# Side-chain swaps in a nanobody against an Aquirufa PqqD family protein

The target, a PqqD family protein from Aquirufa: MNYIFNEERVLLTQLGEEGVLYDIQTNEYFTLNETLFIIVDGIKNGLTLTEIGEVLMNQYDIDKELCHQEMTKGIQQLLEKDIISEQKNA

The starting binder, a 117-residue nanobody: QWQLVESGGGLVQAGGSLRLSCTASGFPIRFHIMGWYRQTAGNEREWVAFISSRGKTTYADSVKGRFTISRDNAKNTVYLQMNSLKPEDTAVYYCAAIDMRRATRSWGQGTPVTVSS

Predicted starting complex, target first:
């Protein structure tokens, strides 16, 4: 499952270790905690989920199981807000 | 002129060993996650191993116990020691660097490995 950052709709700005998204369509701002920022920024720059997971494990010194749980939660939140979209092959 | 250059590939008999090297120029690797991927014709690149900036290693299930990734930041080089090679390990092997600050991945040119029966 590949994901795409919706670049034509949202602007991502880094603030220290966190981020802010501006949704051009709704004129709304969303704050991203450090974990969500890493996930969004990785997807925006074309990293795979495995690579993003490695970045998170390096940053937080967490095991693979906890990393998977946090990534799944983060991905679901980003999909619900249309910050990212699924890209399916077929 | 930022580069990753792999070396050490070649032809080897099944059960044999090879050591791949990847030397970076234009940037120090000490802040990067370094990795190896491999690719067969007609397929996507497959992740093989990562080594974190702190030296923590992770491996794909298909190579655990046979391959070892290591890094030497002073030589700006990452290695992949491949033991107990199988014909299924035949691929072009690519070095990769993940810049954690920019969240980007960069590739080397690849080094071919052929494992014969």

The site was largely helical, with target Glu51, Glu54, Val55 and Asn58 along one face. Binder Tyr37 hydrogen-bonded to target Glu51, binder Arg105 formed a salt bridge with it, and binder Phe50 and Ile98 lay against it. Further along, binder Ile33 and Met100 covered target Val55 and Asn58, while CDR2 supplied hydrogen bonds to target Glu54 and Asn58. CDR3 also reached across to target Asp41 and Asn45.

Structures and binding outcomes alike were predicted by computer, not measured. Numbering is sequential along each chain and follows no antibody scheme.

## Round 1: S52D and R105Y

S52D with R105Y gave a large regression in predicted binding from the starting design. In the binder, CDR2 Ser52 had only grazed target Glu54 and Asn58, whereas CDR3 Arg105 had paired with target Glu51. The variant could not be placed reliably. Removing a cation and adding a carboxylate could both be unfavorable opposite this acidic face.

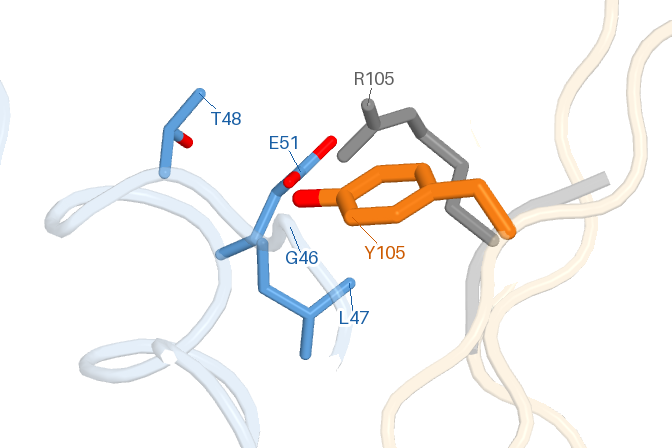
R105Y laid onto the earlier pose, with the old side chain gray, the new one orange, and target Gly46, Leu47, Thr48 and Glu51 blue. Each close-up shows one of several predicted models, with close polar atoms joined by dashes; the text goes by what most predictions agree on, which may be fewer bonds.

## Round 2: S53I and R105E

For predicted binding, S53I with R105E was detrimental, and the start remained the best design so far. No dependable pose emerged. Isoleucine lacks the hydroxyl of CDR2 Ser53, which had hydrogen-bonded to target Asn58, and glutamate at binder position 105 would face the like charge of target Glu51. Either could account for the loss.

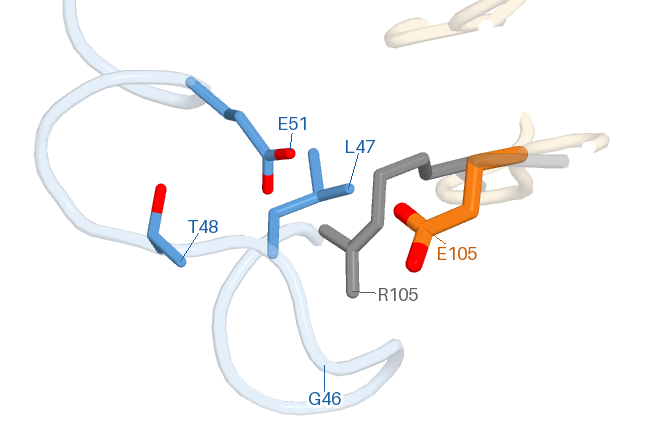
R105E laid onto the earlier pose, beside target Gly46, Leu47, Thr48 and Glu51.

## Round 3: R54Q

The binder was changed by R54Q, with essentially no net effect on predicted binding. Arg54 in CDR2 had hydrogen-bonded to the backbone of target Asn58, and glutamine only brushed that residue. Apparently neither the bond nor the positive charge contributed much here. The arginine stayed.

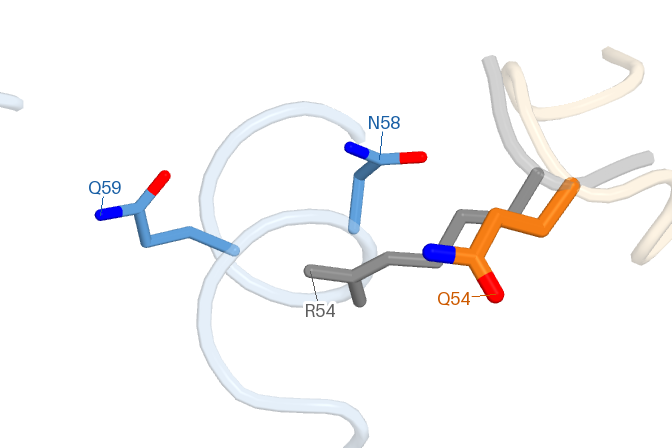
R54Q beside target Asn58 and Gln59.

## Round 4: S53M

S53M was a predicted regression from the best design so far. It replaced binder Ser53, a hydrogen-bond partner of target Asn58, with a longer, nonpolar residue, and the binding mode became uncertain. Lost polarity, added bulk or both probably lay behind this.

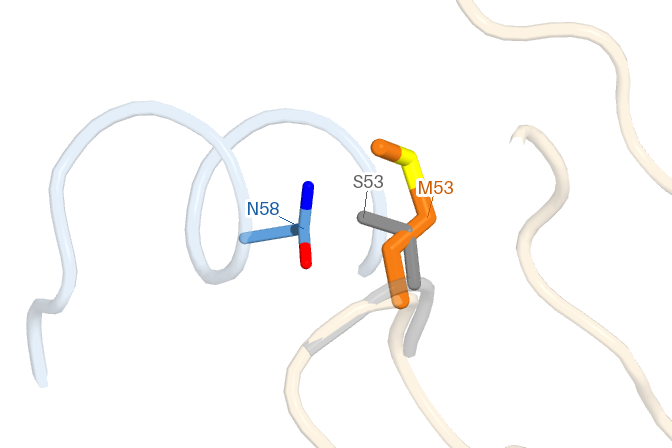
S53M beside target Asn58.

## Round 5: T58N

For binding to the target, T58N was predicted to be beneficial, and it was carried forward. Binder Thr58 in CDR2 had hydrogen-bonded to target Glu54. Asparagine kept that bond and also reached target Lys64, hydrogen-bonding to it and resting against it. An amide extends further than a threonine hydroxyl and offers separate donor and acceptor groups, which may suit a spot between an acid and a base.

The gain came even though binder Thr104 lost contact with target Asn45, and the binder's own framework Lys64 now sat near the like charge of target Lys64.

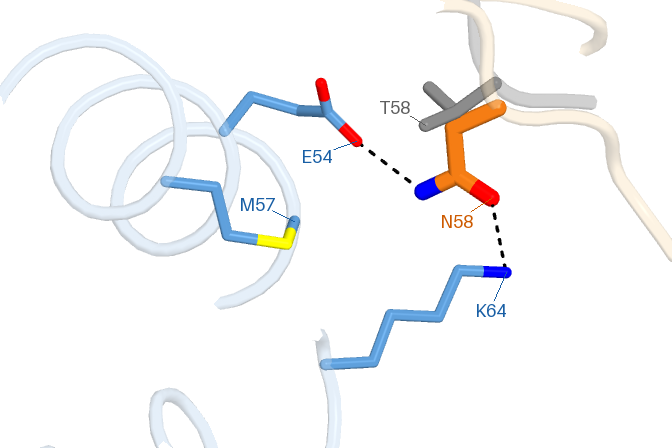
T58N with target Glu54, Met57 and Lys64.

## Round 6: S53Y

The binder, now carrying T58N, was changed by S53Y, and a severe impairment of predicted binding followed. There was no trustworthy pose to inspect. Tyrosine has a hydroxyl, but at the far end of a ring, so it probably could not reproduce the close approach of binder Ser53 to target Asn58.

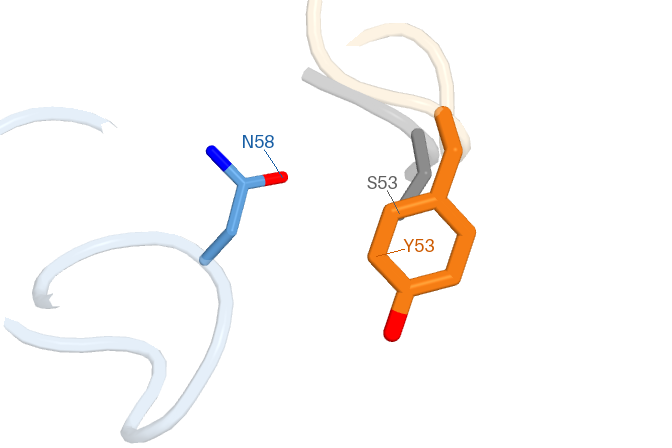
S53Y beside target Asn58.

## Round 7: R105Y

R105Y alone was a large predicted regression from the best design so far. In that design, binder Arg105 lay along target Glu51, formed a salt bridge with it and hydrogen-bonded to the backbone of target Gly46 in the adjoining loop. The variant had no well-defined pose, but a neutral ring could hardly replace all of that. This swap would have been enough to explain round 1, although S52D may have contributed there.

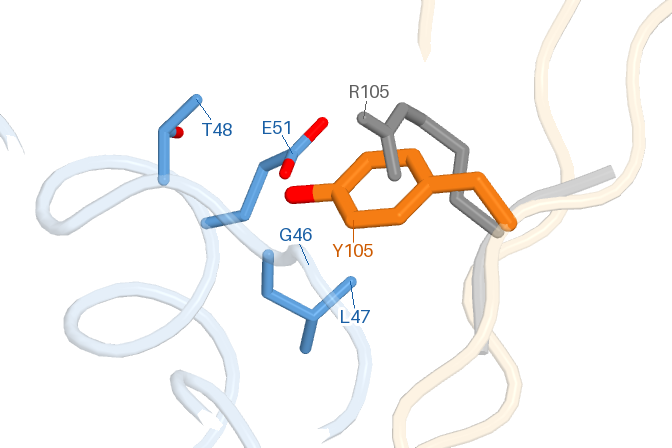
R105Y laid onto the earlier pose, near target Gly46, Leu47, Thr48 and Glu51.

## Round 8: I98G and R105N

For modelled binding, I98G with R105N was strongly detrimental. Both CDR3 residues had rested against target Glu51. Glycine offers no side chain to pack, and asparagine is short and uncharged, so the pair plausibly left the glutamate poorly covered. Without a reliable structure, that remained an inference.

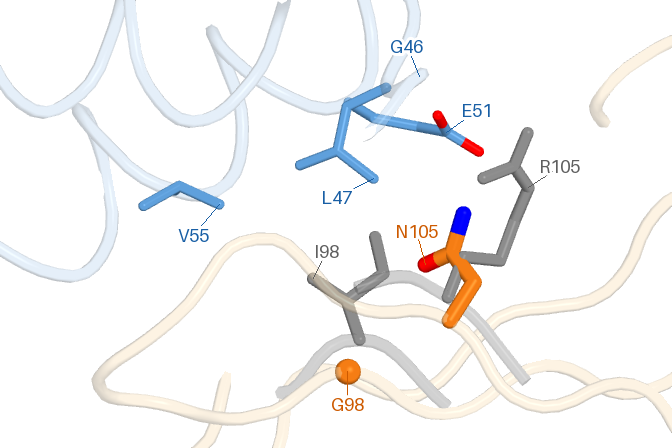
R105N and I98G laid onto the earlier pose, with target Gly46, Leu47, Glu51 and Val55.

## Round 9: N58S and R105Y

The binder was changed by N58S and R105Y, and predicted binding fell far below the best design so far, with no settled pose. Serine may be too short to bridge target Glu54 and Lys64 as binder Asn58 had. However, R105Y had been very damaging by itself, so this round said little about the serine.

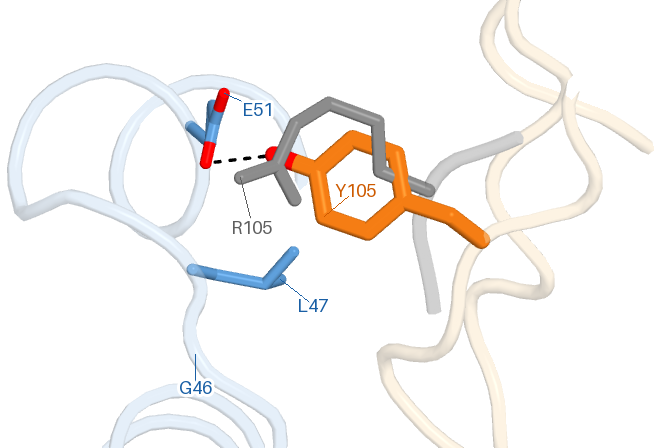
R105Y with target Gly46, Leu47 and Glu51.

## Round 10: F50L

F50L produced a large regression in predicted binding. Binder Phe50 in CDR2 had lain across target Glu51 and Glu54, whose methylene groups offer a packing surface despite their charged tips. The leucine variant could not be positioned with confidence. Hydrophobicity alone seemed insufficient, and the broad, flat ring was probably what fitted.

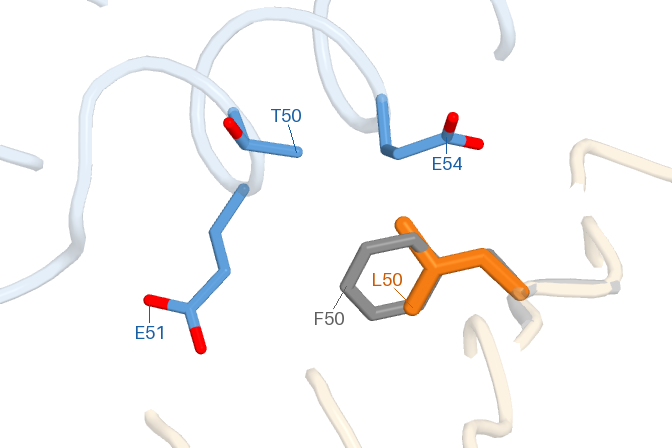
F50L laid onto the earlier pose, against target Thr50, Glu51 and Glu54.

## Round 11: S53T and A103I

For predicted binding, S53T with A103I was beneficial, and both swaps joined T58N in the best design so far. Binder Thr53 kept the hydrogen bond to target Asn58 and added a backbone hydrogen bond and packing against the same residue. Unlike isoleucine, methionine or tyrosine, threonine holds a hydroxyl close to the main chain, which may explain why it was accommodated.

In CDR3, Ala103 had touched target Asp41, whereas Ile103 made a backbone hydrogen bond to target Asn45. Binder Arg102 and Thr104 recovered their starting contacts with that asparagine, and binder Tyr37 packed against target Glu51. Neither swap was tested alone, so the credit could not be divided.

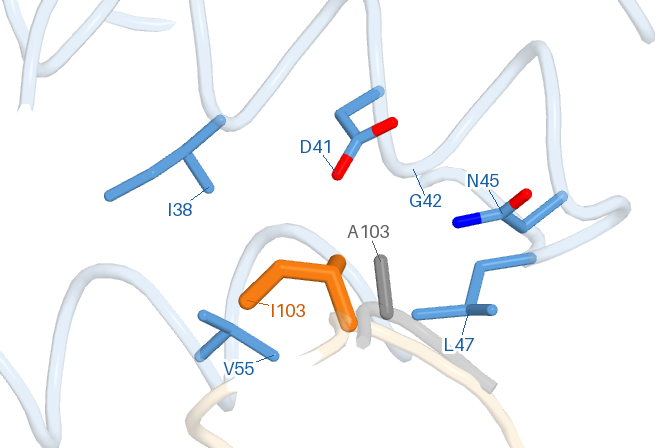
A103I among target Ile38, Asp41, Gly42, Asn45, Leu47 and Val55.

## Round 12: S52V and R54D

The binder was changed by S52V and R54D, which badly impaired predicted binding and left the pose unresolved. Binder Ser52 had only skimmed target Asn58, and the bond from binder Arg54 to that residue's backbone had seemed dispensable in round 3. The harm more likely came from what was introduced: a negative charge near an acidic surface, a branched side chain where space may be tight, or both.

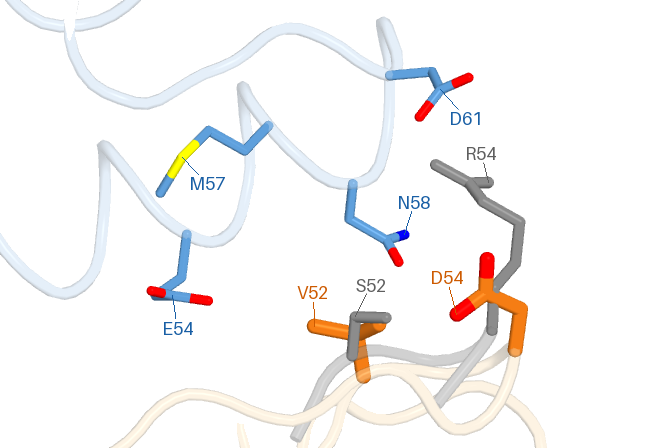
R54D and S52V with target Glu54, Met57, Asn58 and Asp61.

## Round 13: I98N and I103V

I98N with I103V was a steep predicted regression from the best design so far, and no convincing complex emerged. Asparagine put a polar group where binder Ile98 had packed against target Glu51. Valine could in principle keep the backbone bond from binder position 103 to target Asn45. That made I98N the likelier cause on chemical grounds, though it was never isolated.

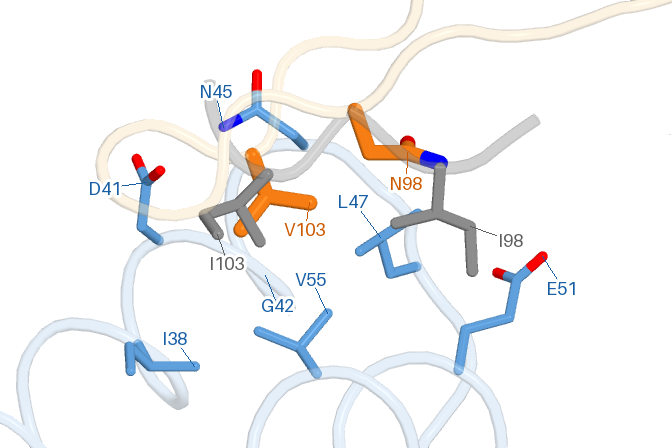
I103V and I98N with target residues including Ile38, Asp41, Asn45 and Glu51.

## Round 14: T104A and R105T

For computed binding, T104A with R105T was highly detrimental. Binder Thr104 had leaned on target Asn45, and binder Arg105 had engaged target Gly46 and Glu51. The variant's placement was uncertain, but threonine has neither the reach nor the charge of arginine. The result fitted the other losses at position 105, without excluding a cost from the alanine.

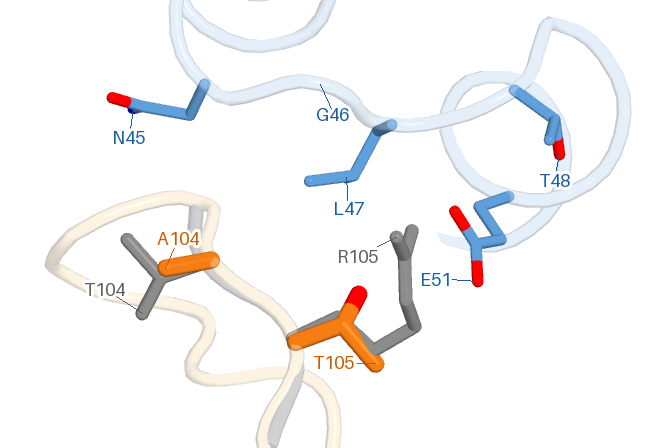
R105T and T104A with target Asn45, Gly46, Leu47, Thr48 and Glu51.

## Round 15: S52F and R105Y

The binder was changed by S52F and R105Y, and predicted binding dropped sharply, with no credible pose. Phenylalanine might crowd the spot where binder Ser52 had lightly touched target Asn58. Once again, though, losing the arginine opposite target Glu51 could explain the result by itself.

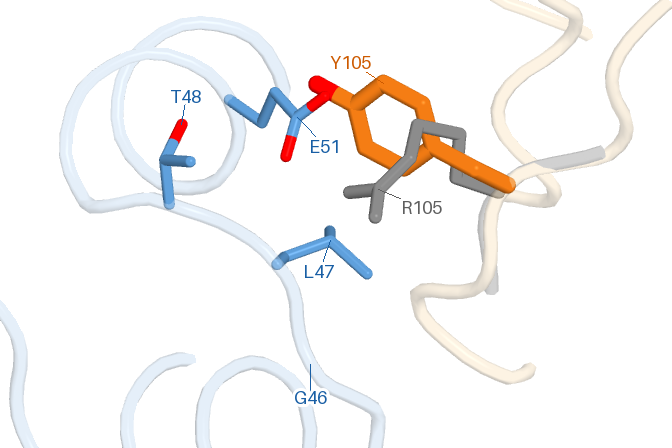
R105Y laid onto the earlier pose, facing target Gly46, Leu47, Thr48 and Glu51.

## Round 16: P28S and M100P

P28S with M100P was a predicted improvement on the best design so far, and both were kept. Position 28 in CDR1 made no consistent target contact as either proline or serine. In CDR3, Met100 had covered target Val55 and Asn58, whereas Pro100 sat against target Gln59, and binder Ile103 gained packing against target Asp41.

Proline restricts the backbone and may have favored a useful CDR3 conformation. The contacts alone did not clearly explain the gain, and an indirect effect of P28S remained possible.

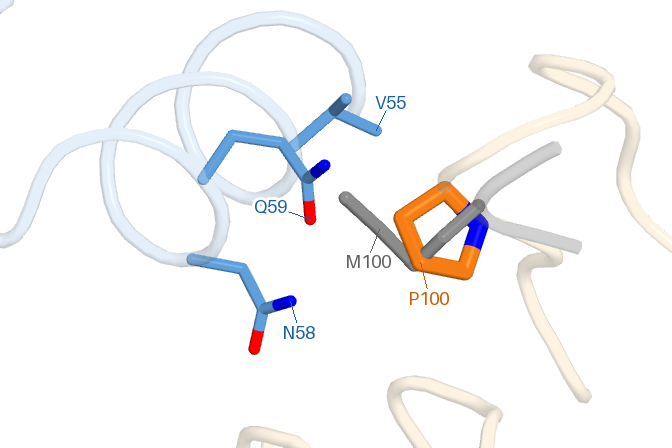
M100P with target Val55, Asn58 and Gln59.

## Round 17: T53S and P100R

For predicted binding, T53S with P100R was strongly detrimental. Binder Ser53 retained both kinds of hydrogen bond to target Asn58 but lost threonine's packing. Binder Arg100 hydrogen-bonded to target Gln59, where proline had rested against it. These changes looked modest for so large a fall. Perhaps close packing and a restrained loop were worth more than a new bond from a flexible side chain.

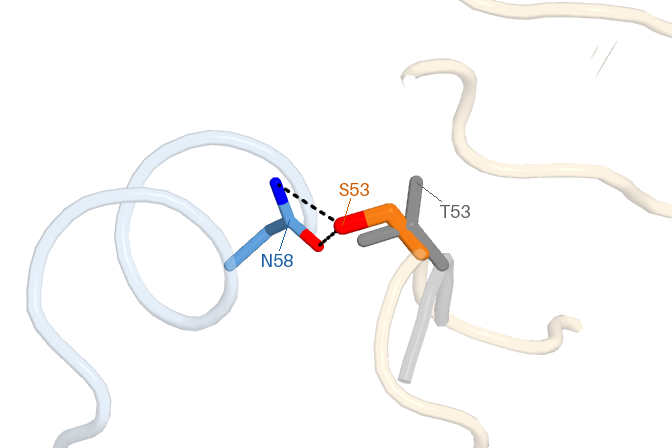
T53S beside target Asn58.

## Round 18: I33Y and I103A

The binder was changed by I33Y and I103A, and a large impairment of predicted binding followed. Ile33 in CDR1 had nestled against target Glu54, Val55 and Asn58, where tyrosine may be too bulky. Binder Ile103 had by now packed against target Ile38 and Asp41, and alanine would offer them less surface. The variant could not be placed reliably, and the two effects could not be separated.

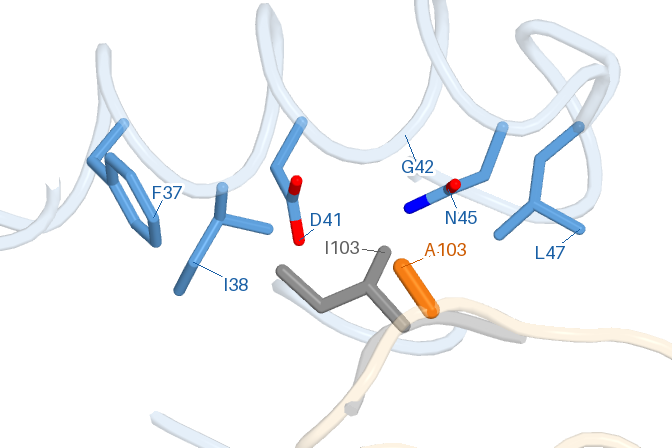
I103A among target Phe37, Ile38, Asp41, Gly42, Asn45 and Leu47.

## The resulting design: P28S, S53T, T58N, M100P and A103I

The best design overall was the round 16 variant, which was predicted to bind far better than the start and had a confidently modelled interface.

Its sequence: QWQLVESGGGLVQAGGSLRLSCTASGFSIRFHIMGWYRQTAGNEREWVAFISTRGKTNYADSVKGRFTISRDNAKNTVYLQMNSLKPEDTAVYYCAAIDPRRITRSWGQGTPVTVSS

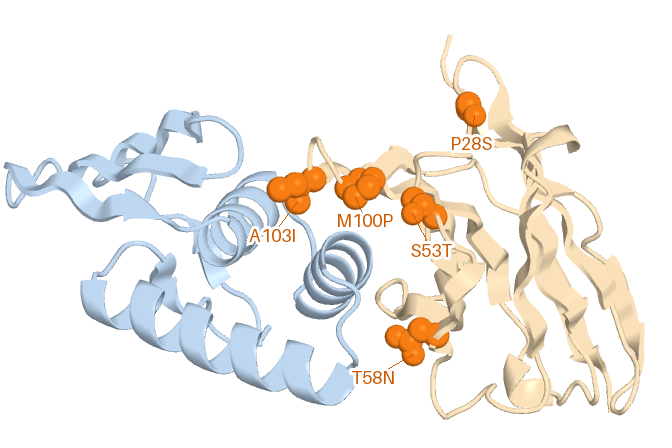
The whole final complex, with the target pale blue, the binder pale orange and the side chains that differ from the start as orange spheres.

## What this target wants from a binder

Around target Glu51, the predictions favored charge pairing supported by packing: binder Arg105 for the salt bridge, Tyr37 for a hydrogen bond and Ile98 for nonpolar cover. Alongside, they preferred an aromatic ring to leucine at binder position 50, against target Glu54. Binder Ile33 and Trp47 also lay on this helix, although Ile33 was never varied alone, and Tyr37 and Trp47 were never varied at all.

In CDR2, the predictions favored compact polar side chains, with binder Thr53 against target Asn58 and binder Asn58 bridging target Glu54 and Lys64. Binder position 54 tolerated glutamine as well as arginine. In CDR3, the favored combination placed Pro100 against target Gln59 and Ile103 against target Ile38 and Asp41, with the loop's backbone hydrogen-bonded to target Asn45. The preferences at binder positions 100 and 103, and for threonine over serine at 53, rested on paired swaps.

The predictions argued most directly against tyrosine at binder position 105, large side chains at 53 and leucine at 50. Every variant that gave up binder Arg105 or Ile98, altered Ser52 or added an acidic residue was also predicted to bind worse, though most of these carried a second swap.